Minibinder variants against a bacterial serine/threonine protein phosphatase

Target sequence: MTYAVGDIHGCFYALKSLLEKLPLSEEDELIFMGDYVDRGPNSREVIEFLIELSKHHRCIFLRGNHEEMLLNCVKNGSDCDLWFFNGARSTVESFGGVEEIKKFLPFFENTVYHYEKENYVFVHGGVRPGVSLEDQDPFDLVWIRDEFIYSENPLPGKIVVFGHTPFEEPFVSRDKIGIDTGCVYGGRLTALRVEDRKFFQVECANRRW

Starting binder sequence: MTREEIFEEDWDENLEFLKRAIRKLAKRKGISPKDVEDNMDEILEQLKAAARPYTNPFDSFRDVLRVFDKIFGPGYSR

A model of the two together, with the target as the first chain:
């Protein structure tokens, strides 16, 4: 079985509760849609847990715009004000400072922009319609919203599973499945079982998860 | 807390970082510091309004460039 997990944003206890609810076996694959850090209180615990989980399950770690901002600031010294506007303070506090975050750069650097399985494409933000997956601007892959969400058939023959843009309930259309349900904002953390499109959810405690 | 309350708190907590990001981006695009400051309230209002549909702080400098197009004329967002 393959499970895709929406935006976590430092909601460590919601993540644990969700995974306990899943009927996981050792052979199951987990796809994490990005946005592991920022806003929520336990970004370090999330990253540590994901690293440990990947020793026991096949894990695909997609890159969210929050991981991209973290890398730009922490590794390259660029666009730090944008990252902090987007909730970086909670991440820096959770890790105990930027120098502690640097110890985890291998995790962040190894995140991938997209993942294909059968007719599914998994990507944090979405894709620019009319552009092949190989030709996509990485910026669009992690930042795009309405130009993708309300397009039709943006990647012919594919169903795009995405996070990034929160909805009260999973967004489902003919060619898209959005699974960011706003956990850090007091919504839910959502997992999709890809084979039967079943949703698993837990309620999130705002900023305390 | 409701999603709206969380959004307002995040906006207020992070507003000075946003203002600094706006100033830096405007400088890169050749907008004078005076023009930025004279229009800062409108820039912030437009950015906050654009974020509302998702109950989420806005999050990309492309949104800022689109607001620059509205206020300073087309060409900033490409």
């Amino acid at each position: 079985m393959t499970y895709a997990v929406g935006d976590i944003h430092g909601c460590f206890y919601a993540l644990k509760s969700l995974l306990e609810k899943l009927p996981l076996s050792e052979e199951d694959e987990l796809i994490f849609m990005g946005d592991y850090v920022d806003r929520g209180p336990n970004s370090r615990e999330v990253i540590e847990f994901l690293i440990e989980l990947s020793k026991h399950h096949r894990c695909i770690f997609l890159r969210g715009n929050h991981e991209e901002m973290l890398l730009n600031c922490v590794k390259n010294g660029s666009d730090c004000d944008l990252w902090f506007f987007n909730g970086a303070r909670s991440t820096v506090e959770s890790f105990g400072g930027v120098e502690e975050i640097k110890k985890f750069l291998p995790f962040f650097e190894n995140t991938v922009y997209h993942y294909e399985k059968e007719n599914y494409v998994f990507v944090h933000g979405g894709v620019r319609p009319g552009v092949s997956l190989e030709d996509q601007d990485p910026f669009d892959l992690v930042w795009i919203r309405d130009e993708f969400i309300y397009s039709e058939n943006p990647l012919p023959g594919k169903i795009v599973v995405f996070g990034h843009t929160p909805f009260e309930e999973p967004f489902v259309s003919r060619d898209k499945i959005g699974i960011d349900t706003g956990c850090v904002y007091g919504g839910r953390l959502t997992a999709l079982r890809v084979e039967d499109r079943k949703f698993f959810q837990v309620e999130c405690a705002n900023r305390r998860w | 807390m409701t999603r709206e309350e969380i959004f307002e708190e995040d906006w207020d907590e992070n507003l000075e970082f946003l203002k600094r990001a706006i100033r830096k981006l405007a400088k890169r695009k050749g907008i004078s510091p005076k023009d930025v400051e004279d229009n800062m309230d409108e820039i912030l209002e437009q950015l906050k309004a654009a974020a509302r549909p998702y109950t989420n702080p806005f999050d990309s400098f492309r949104d800022v460039l689109r607001v620059f197009d509205k206020i300073f004329g087309p060409g900033y967002s490409r």

All structures and outcomes here come from computation, and none has been measured in an experiment.

Round 1. Asp59Val changes a binder loop residue that lies against target Trp143 and forms a salt bridge with target Arg145. Predicted affinity rises sharply over the starting design, and this variant becomes the reference, the design on which further mutations are made and judged. Val59 rests against target Phe85 and makes a backbone hydrogen bond to target Asn86, while binder Phe58 moves from Phe85 to target Trp143 and His164. A small hydrophobic side chain probably suits the Phe85 ring better than a carboxylate does, and the rearranged loop may also contribute.

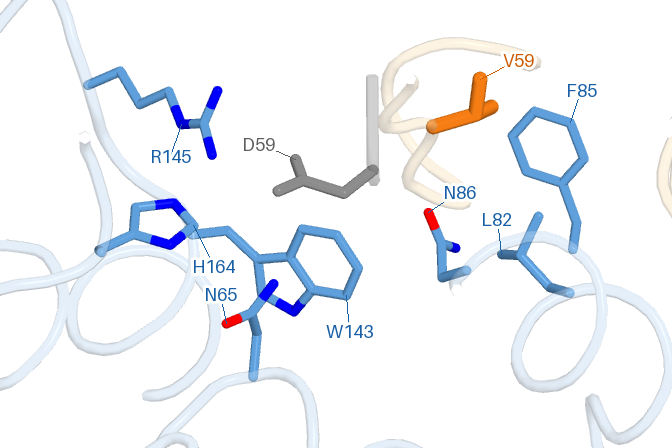
Asp59Val near target Phe85, Asn86, Trp143 and Arg145, with the old side chain in gray, the new one in orange and target residues in blue. Throughout, dashed lines are the polar contacts of just the one model drawn; the description keeps to bonds found in a majority of the models.

Round 2. Val59Gly removes the loop side chain that touches target Phe85. The result is a poorer predicted binder, so Val59 stays. Glycine keeps the backbone hydrogen bond to target Asn86 but loses the Phe85 contact, and binder Phe58 leaves target Trp143 and His164. This suggests that valine's side chain contributes in its own right, by covering the ring and perhaps by steadying the loop.

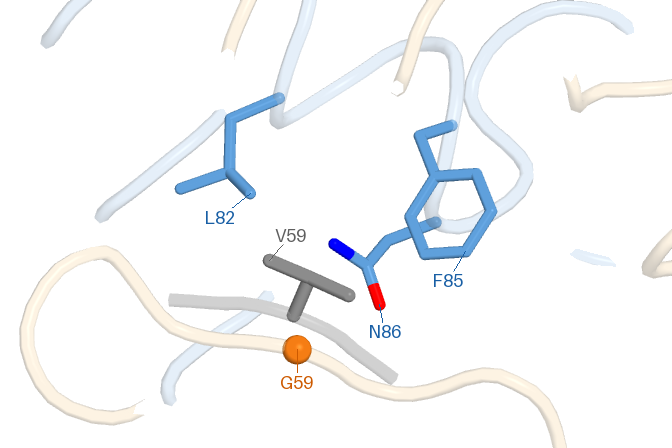
Val59Gly with target Leu82, Phe85 and Asn86.

Round 3. Ser60Arg puts a long, charged side chain at a loop position where serine sits against target Phe139 and Trp143. Predicted affinity falls steeply, and the reference is kept. Arg60 touches the same aromatic residues, so the contacts alone do not explain the loss. The space may be too tight or too nonpolar for arginine.

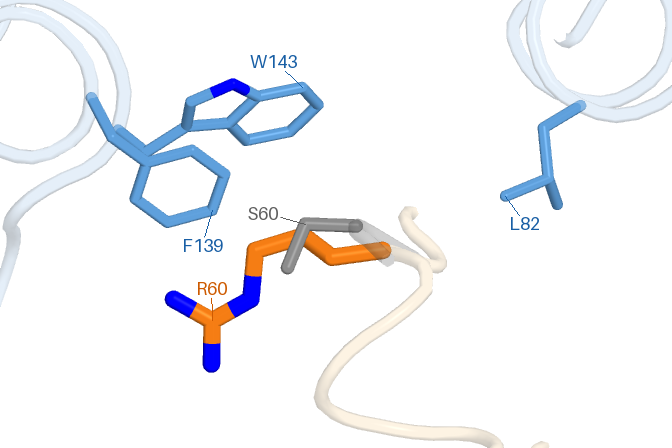
Ser60Arg beside target Leu82, Phe139 and Trp143.

Round 4. Arg20Tyr, in the binder's first helix, replaces a residue that leans on target Asp81 and forms a salt bridge with it. This makes a much poorer predicted binder and is not carried forward. Tyr20 still touches Asp81 but cannot pair with its charge, and binder Phe58 shifts from target His164 toward target Arg39 and His66. A rigid, neutral ring is probably a worse neighbor for this acid than a flexible, positive side chain.

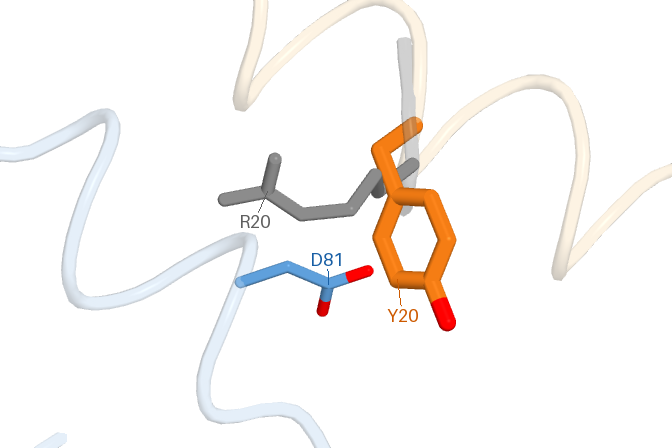
Arg20Tyr next to target Asp81.

Round 5. Asn14Phe swaps a small polar residue of the first helix, in contact with target Phe85, for an aromatic one. Predicted affinity falls a long way, and Asn14 is retained. The variant cannot be placed reliably on the target, so its contacts are unknown. Crowding is one possibility, since binder Trp11, Phe17, Leu18 and Val59 already surround Phe85.

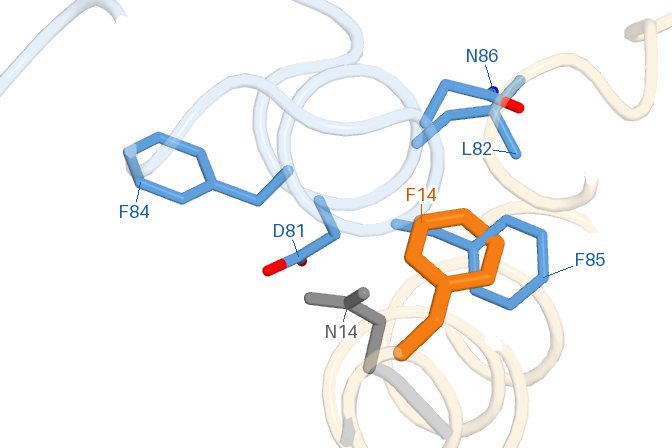
Asn14Phe laid onto the reference pose, with target Asp81, Phe84, Phe85 and Asn86.

Round 6. Phe58Glu places an acid in the loop where the ring lies against target Trp143, Arg145 and His164. The variant is a better predicted binder and takes over as the reference. Glu58 forms salt bridges with target Arg39 and Arg145 and hydrogen bonds with target Asn65 and His66. Binder Phe61 also regains a contact with target Phe139. The pocket around position 58 is polar and flanked by arginines, so a carboxylate likely satisfies groups that a ring can only cover.

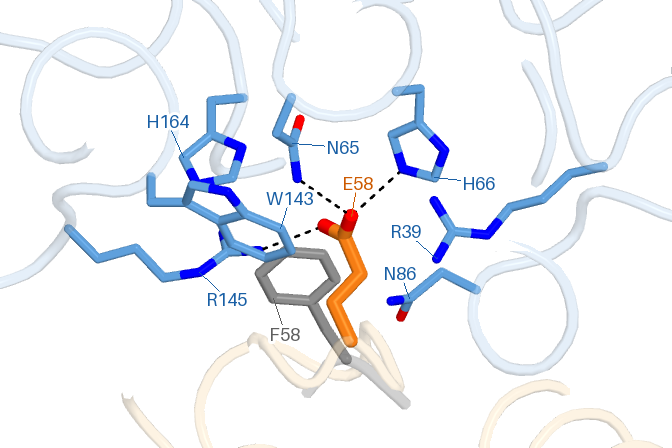
Phe58Glu among target Arg39, Asn65, His66, Trp143, Arg145 and His164.

Round 7. Ile6Glu/Asn14Trp alters the first helix, where Ile6 touches target Tyr185 and Arg207 and Asn14 touches target Phe85. Predicted affinity falls, and neither mutation is kept. Glu6 finds no stable partner, and binder Arg3 also loses contact with Tyr185, while Trp14 stays on Phe85 and reaches target Arg89. The cost could come from uncovering Tyr185 or from added bulk at position 14, and this round cannot separate them.

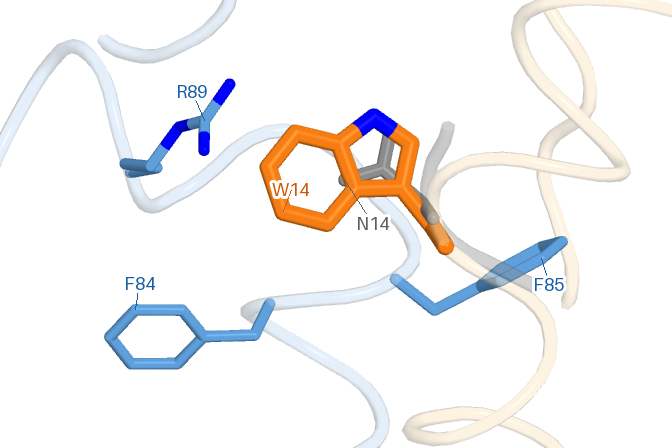
Asn14Trp with target Phe84, Phe85 and Arg89.

Round 8. Trp11Ile/Arg62Asn changes a first-helix residue that touches target Phe85, along with a third-helix residue that forms a salt bridge with target Asp137 and lies along target Phe139. Together they give a far poorer predicted binder, and the reference stands. Ile11 and Asn62 still reach their aromatic partners, but the salt bridge is gone. Binder Asn56 gains hydrogen bonds to target Arg145 and His164, while binder Ile6 and Tyr54 lose target Tyr185 and Thr165, respectively. The missing charge pair and the smaller side chain on Phe85 are both plausible causes.

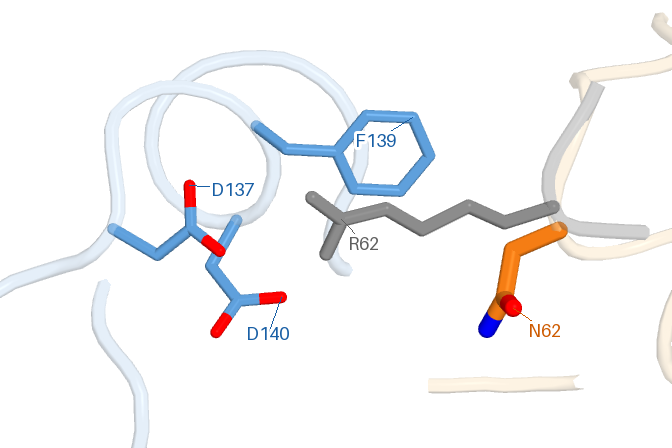
Arg62Asn near target Asp137, Phe139 and Asp140.

Round 9. Ser60Leu puts a branched hydrophobic residue in place of the loop serine next to target Phe139 and Trp143. There is a large fall in predicted affinity, so serine remains. No trustworthy bound arrangement emerges for this variant. Because arginine and leucine both fare badly here despite their different chemistry, size seems the likeliest constraint, though serine may also help shape the loop.

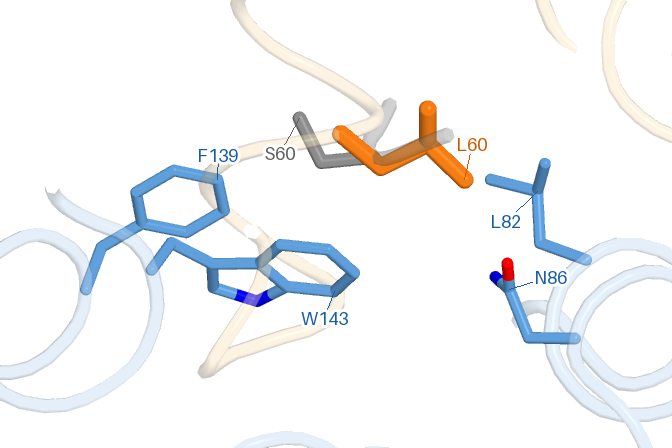
Ser60Leu laid onto the reference pose, with target Leu82, Asn86, Phe139 and Trp143.

Round 10. Glu58Trp replaces the loop acid that pairs with target Arg39 and Arg145 and hydrogen-bonds to target Asn65 and His66. Predicted affinity falls sharply, and Glu58 is kept. Trp58 settles against target Trp143 and Arg145 without any of those polar interactions. A new backbone hydrogen bond from binder Pro57 to Arg39 apparently cannot compensate, which fits a pocket that favors negative charge over aromatic surface.

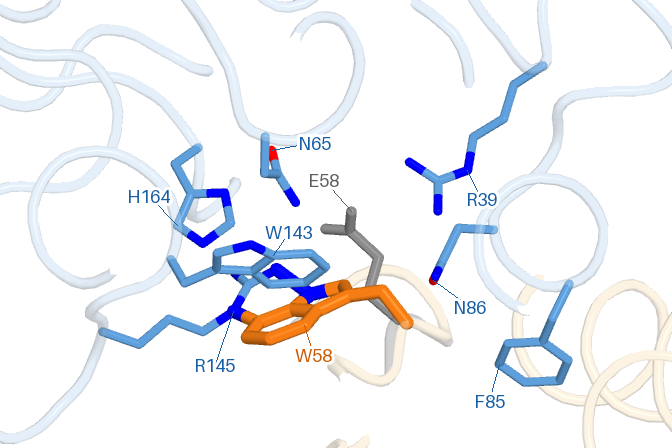
Glu58Trp among target Arg39, Asn65, Trp143, Arg145 and His164.

Round 11. Asp10Tyr exchanges a first-helix acid, salt-bridged to target Arg207, for an aromatic residue. Predicted affinity is about the same, and the reference keeps Asp10. Tyr10 lies against target Arg39 and Tyr185, binder Tyr54 picks up target Tyr150 and Phe167, and the backbone of binder Pro57 hydrogen-bonds to Arg39. These additions may simply offset the lost salt bridge.

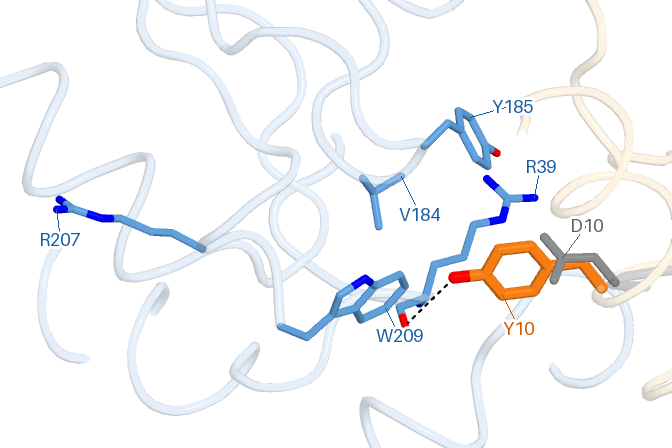
Asp10Tyr with target Arg39, Tyr185 and Arg207.

Round 12. Arg20Lys/Ser32Pro changes the first-helix partner of target Asp81 and a loop serine with no lasting target contact. The variant is neither a clearly better nor a clearly poorer predicted binder, and it is set aside. Lys20 touches Asp81 without a salt bridge, binder Phe17 gains contact with that acid, and Pro32 has no stable partner. Unless the mutations cancel each other, the bridge itself appears dispensable. Tyrosine's cost in round 4 would then reflect its shape or its lack of positive charge.

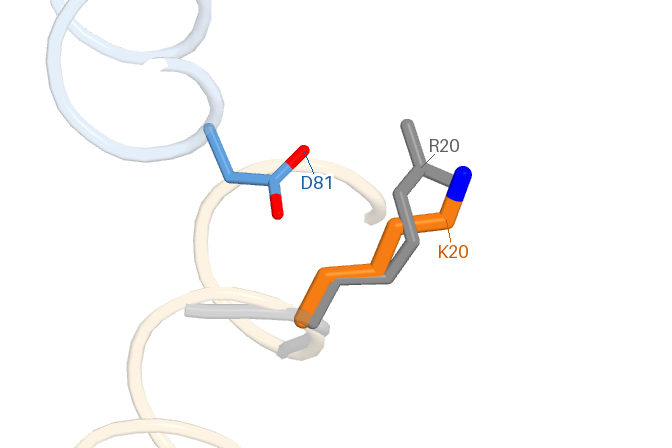
Arg20Lys next to target Asp81.

Round 13. Glu9Gln/Asn56Glu alters a first-helix residue with no persistent target contact and a loop residue that touches target Pro166. Predicted affinity rises, and both mutations enter the reference. Gln9 still has no stable partner, whereas Glu56 keeps Pro166, forms salt bridges with target Arg39 and Arg145, and hydrogen-bonds to target Tyr185. Hydrogen bonds also appear between binder Asn14 and the backbone of target Phe85, and between the backbone of binder Pro57 and Arg39. Another acid near the arginines plausibly helps despite the like charge of nearby target Asp180, but neither mutation is tested alone, so the gain belongs to the pair.

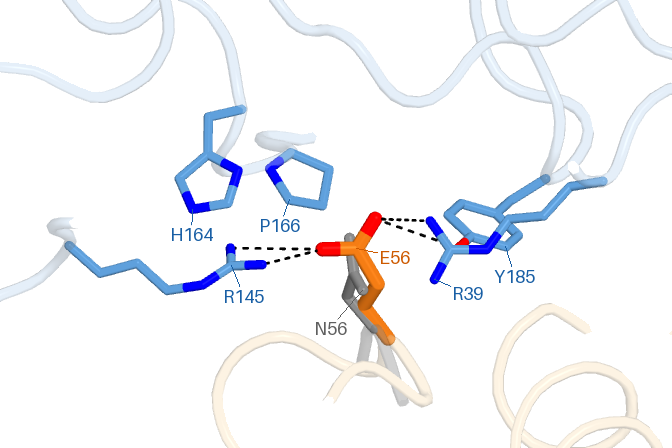
Asn56Glu among target Arg39, Arg145, Pro166 and Tyr185.

Round 14. Glu58Phe restores the starting residue at the loop position that, alongside binder Glu56, engages target Arg39 and Arg145. A poorer predicted binder results, and Glu58 stays. The ring returns to target Trp143, Arg145 and His164, giving up the salt bridges and the hydrogen bonds to target Asn65 and His66. Glu56 therefore seems unable to substitute for an acid at position 58.

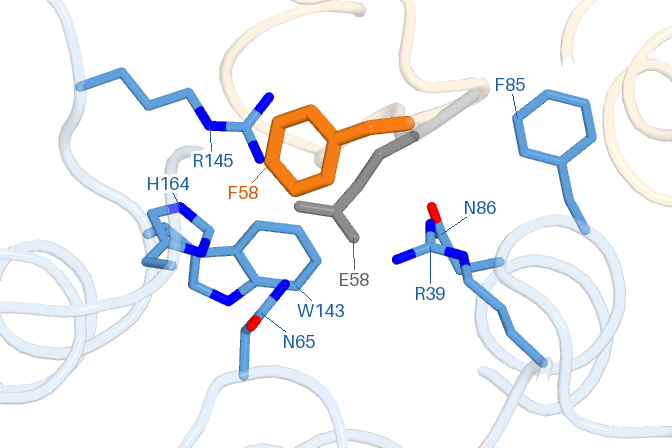
Glu58Phe with target Arg39, Asn65, Trp143, Arg145 and His164.

Round 15. Phe61Leu shrinks a third-helix residue that rests on target Phe139. Predicted affinity hardly moves, and the reference is unchanged. Leu61 touches target Leu82 instead, so one hydrophobic contact probably replaces another of similar value.

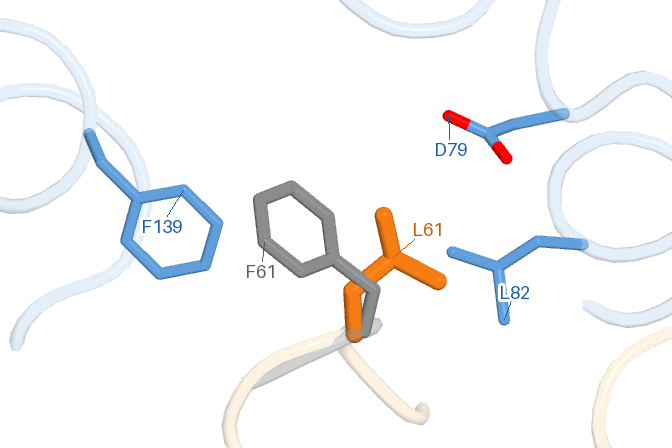
Phe61Leu near target Asp79, Leu82 and Phe139.

Round 16. Phe17Asp puts an acid in the first helix where the ring meets target Phe84 and Phe85. The variant is a comparable predicted binder, and Phe17 is retained. Asp17 still touches both rings and forms a salt bridge with target Arg89, which also gains a hydrogen bond with binder Asn14. It sits close to target Asp81 as well, so repulsion and reduced hydrophobic surface may cancel those gains.

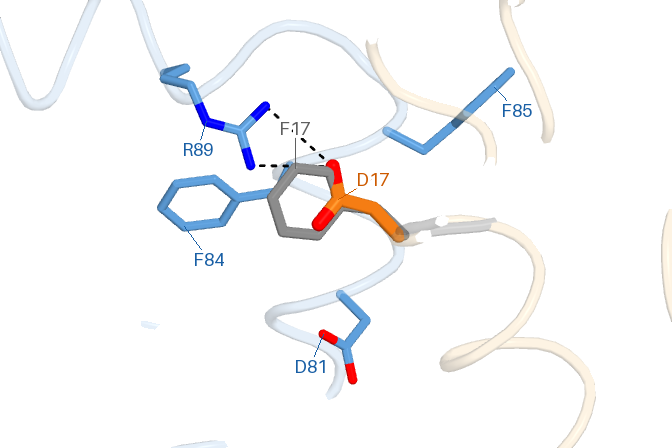
Phe17Asp with target Asp81, Phe84, Phe85 and Arg89.

The best design overall is the reference from round 13, which carries Glu9Gln/Asn56Glu/Phe58Glu/Asp59Val. It is a far better predicted binder than the starting design, and its interface is modelled with confidence.

Final binder sequence: MTREEIFEQDWDENLEFLKRAIRKLAKRKGISPKDVEDNMDEILEQLKAAARPYTEPEVSFRDVLRVFDKIFGPGYSR

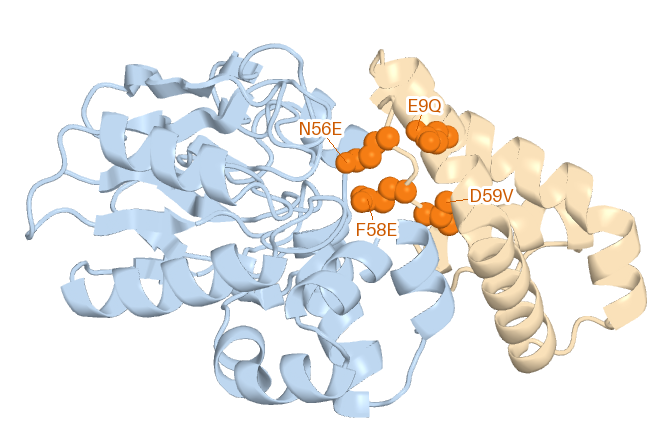
The whole final complex, with the target in pale blue, the binder in pale orange and the side chains that differ from the start as orange spheres.

Against this target, the predictions favor a binder loop that presents acids to Arg39 and Arg145 and a hydrophobic group to Phe85. Glutamate at binder position 58 has the firmest support, since it also reaches target Asn65 and His66 and outperforms both aromatic residues tried. Glutamate at 56 fits the same basic site, although its benefit is seen only together with Gln9. Binder position 59 favors valine over aspartate or glycine, and position 60, against target Phe139 and Trp143, appears to need a small residue such as serine.

Around that loop, the favored design encloses target Phe85 with binder Trp11, Asn14, Phe17 and Leu18, and covers target Tyr185 with binder Arg3, Ile6 and Pro57. Basic binder residues face the target's acids: Arg20 and Lys24 at Asp81, Arg28 at Asp79, and Arg62 at Asp137. Binder positions 10, 17 and 61 tolerate the substitutions tried, each of which finds alternative contacts. The predictions argue against aromatic residues at binder positions 20 and 58 and against bulk at 60 and probably 14. Less certainly, because the evidence comes from paired mutations, they also favor keeping binder Ile6, Trp11 and Arg62.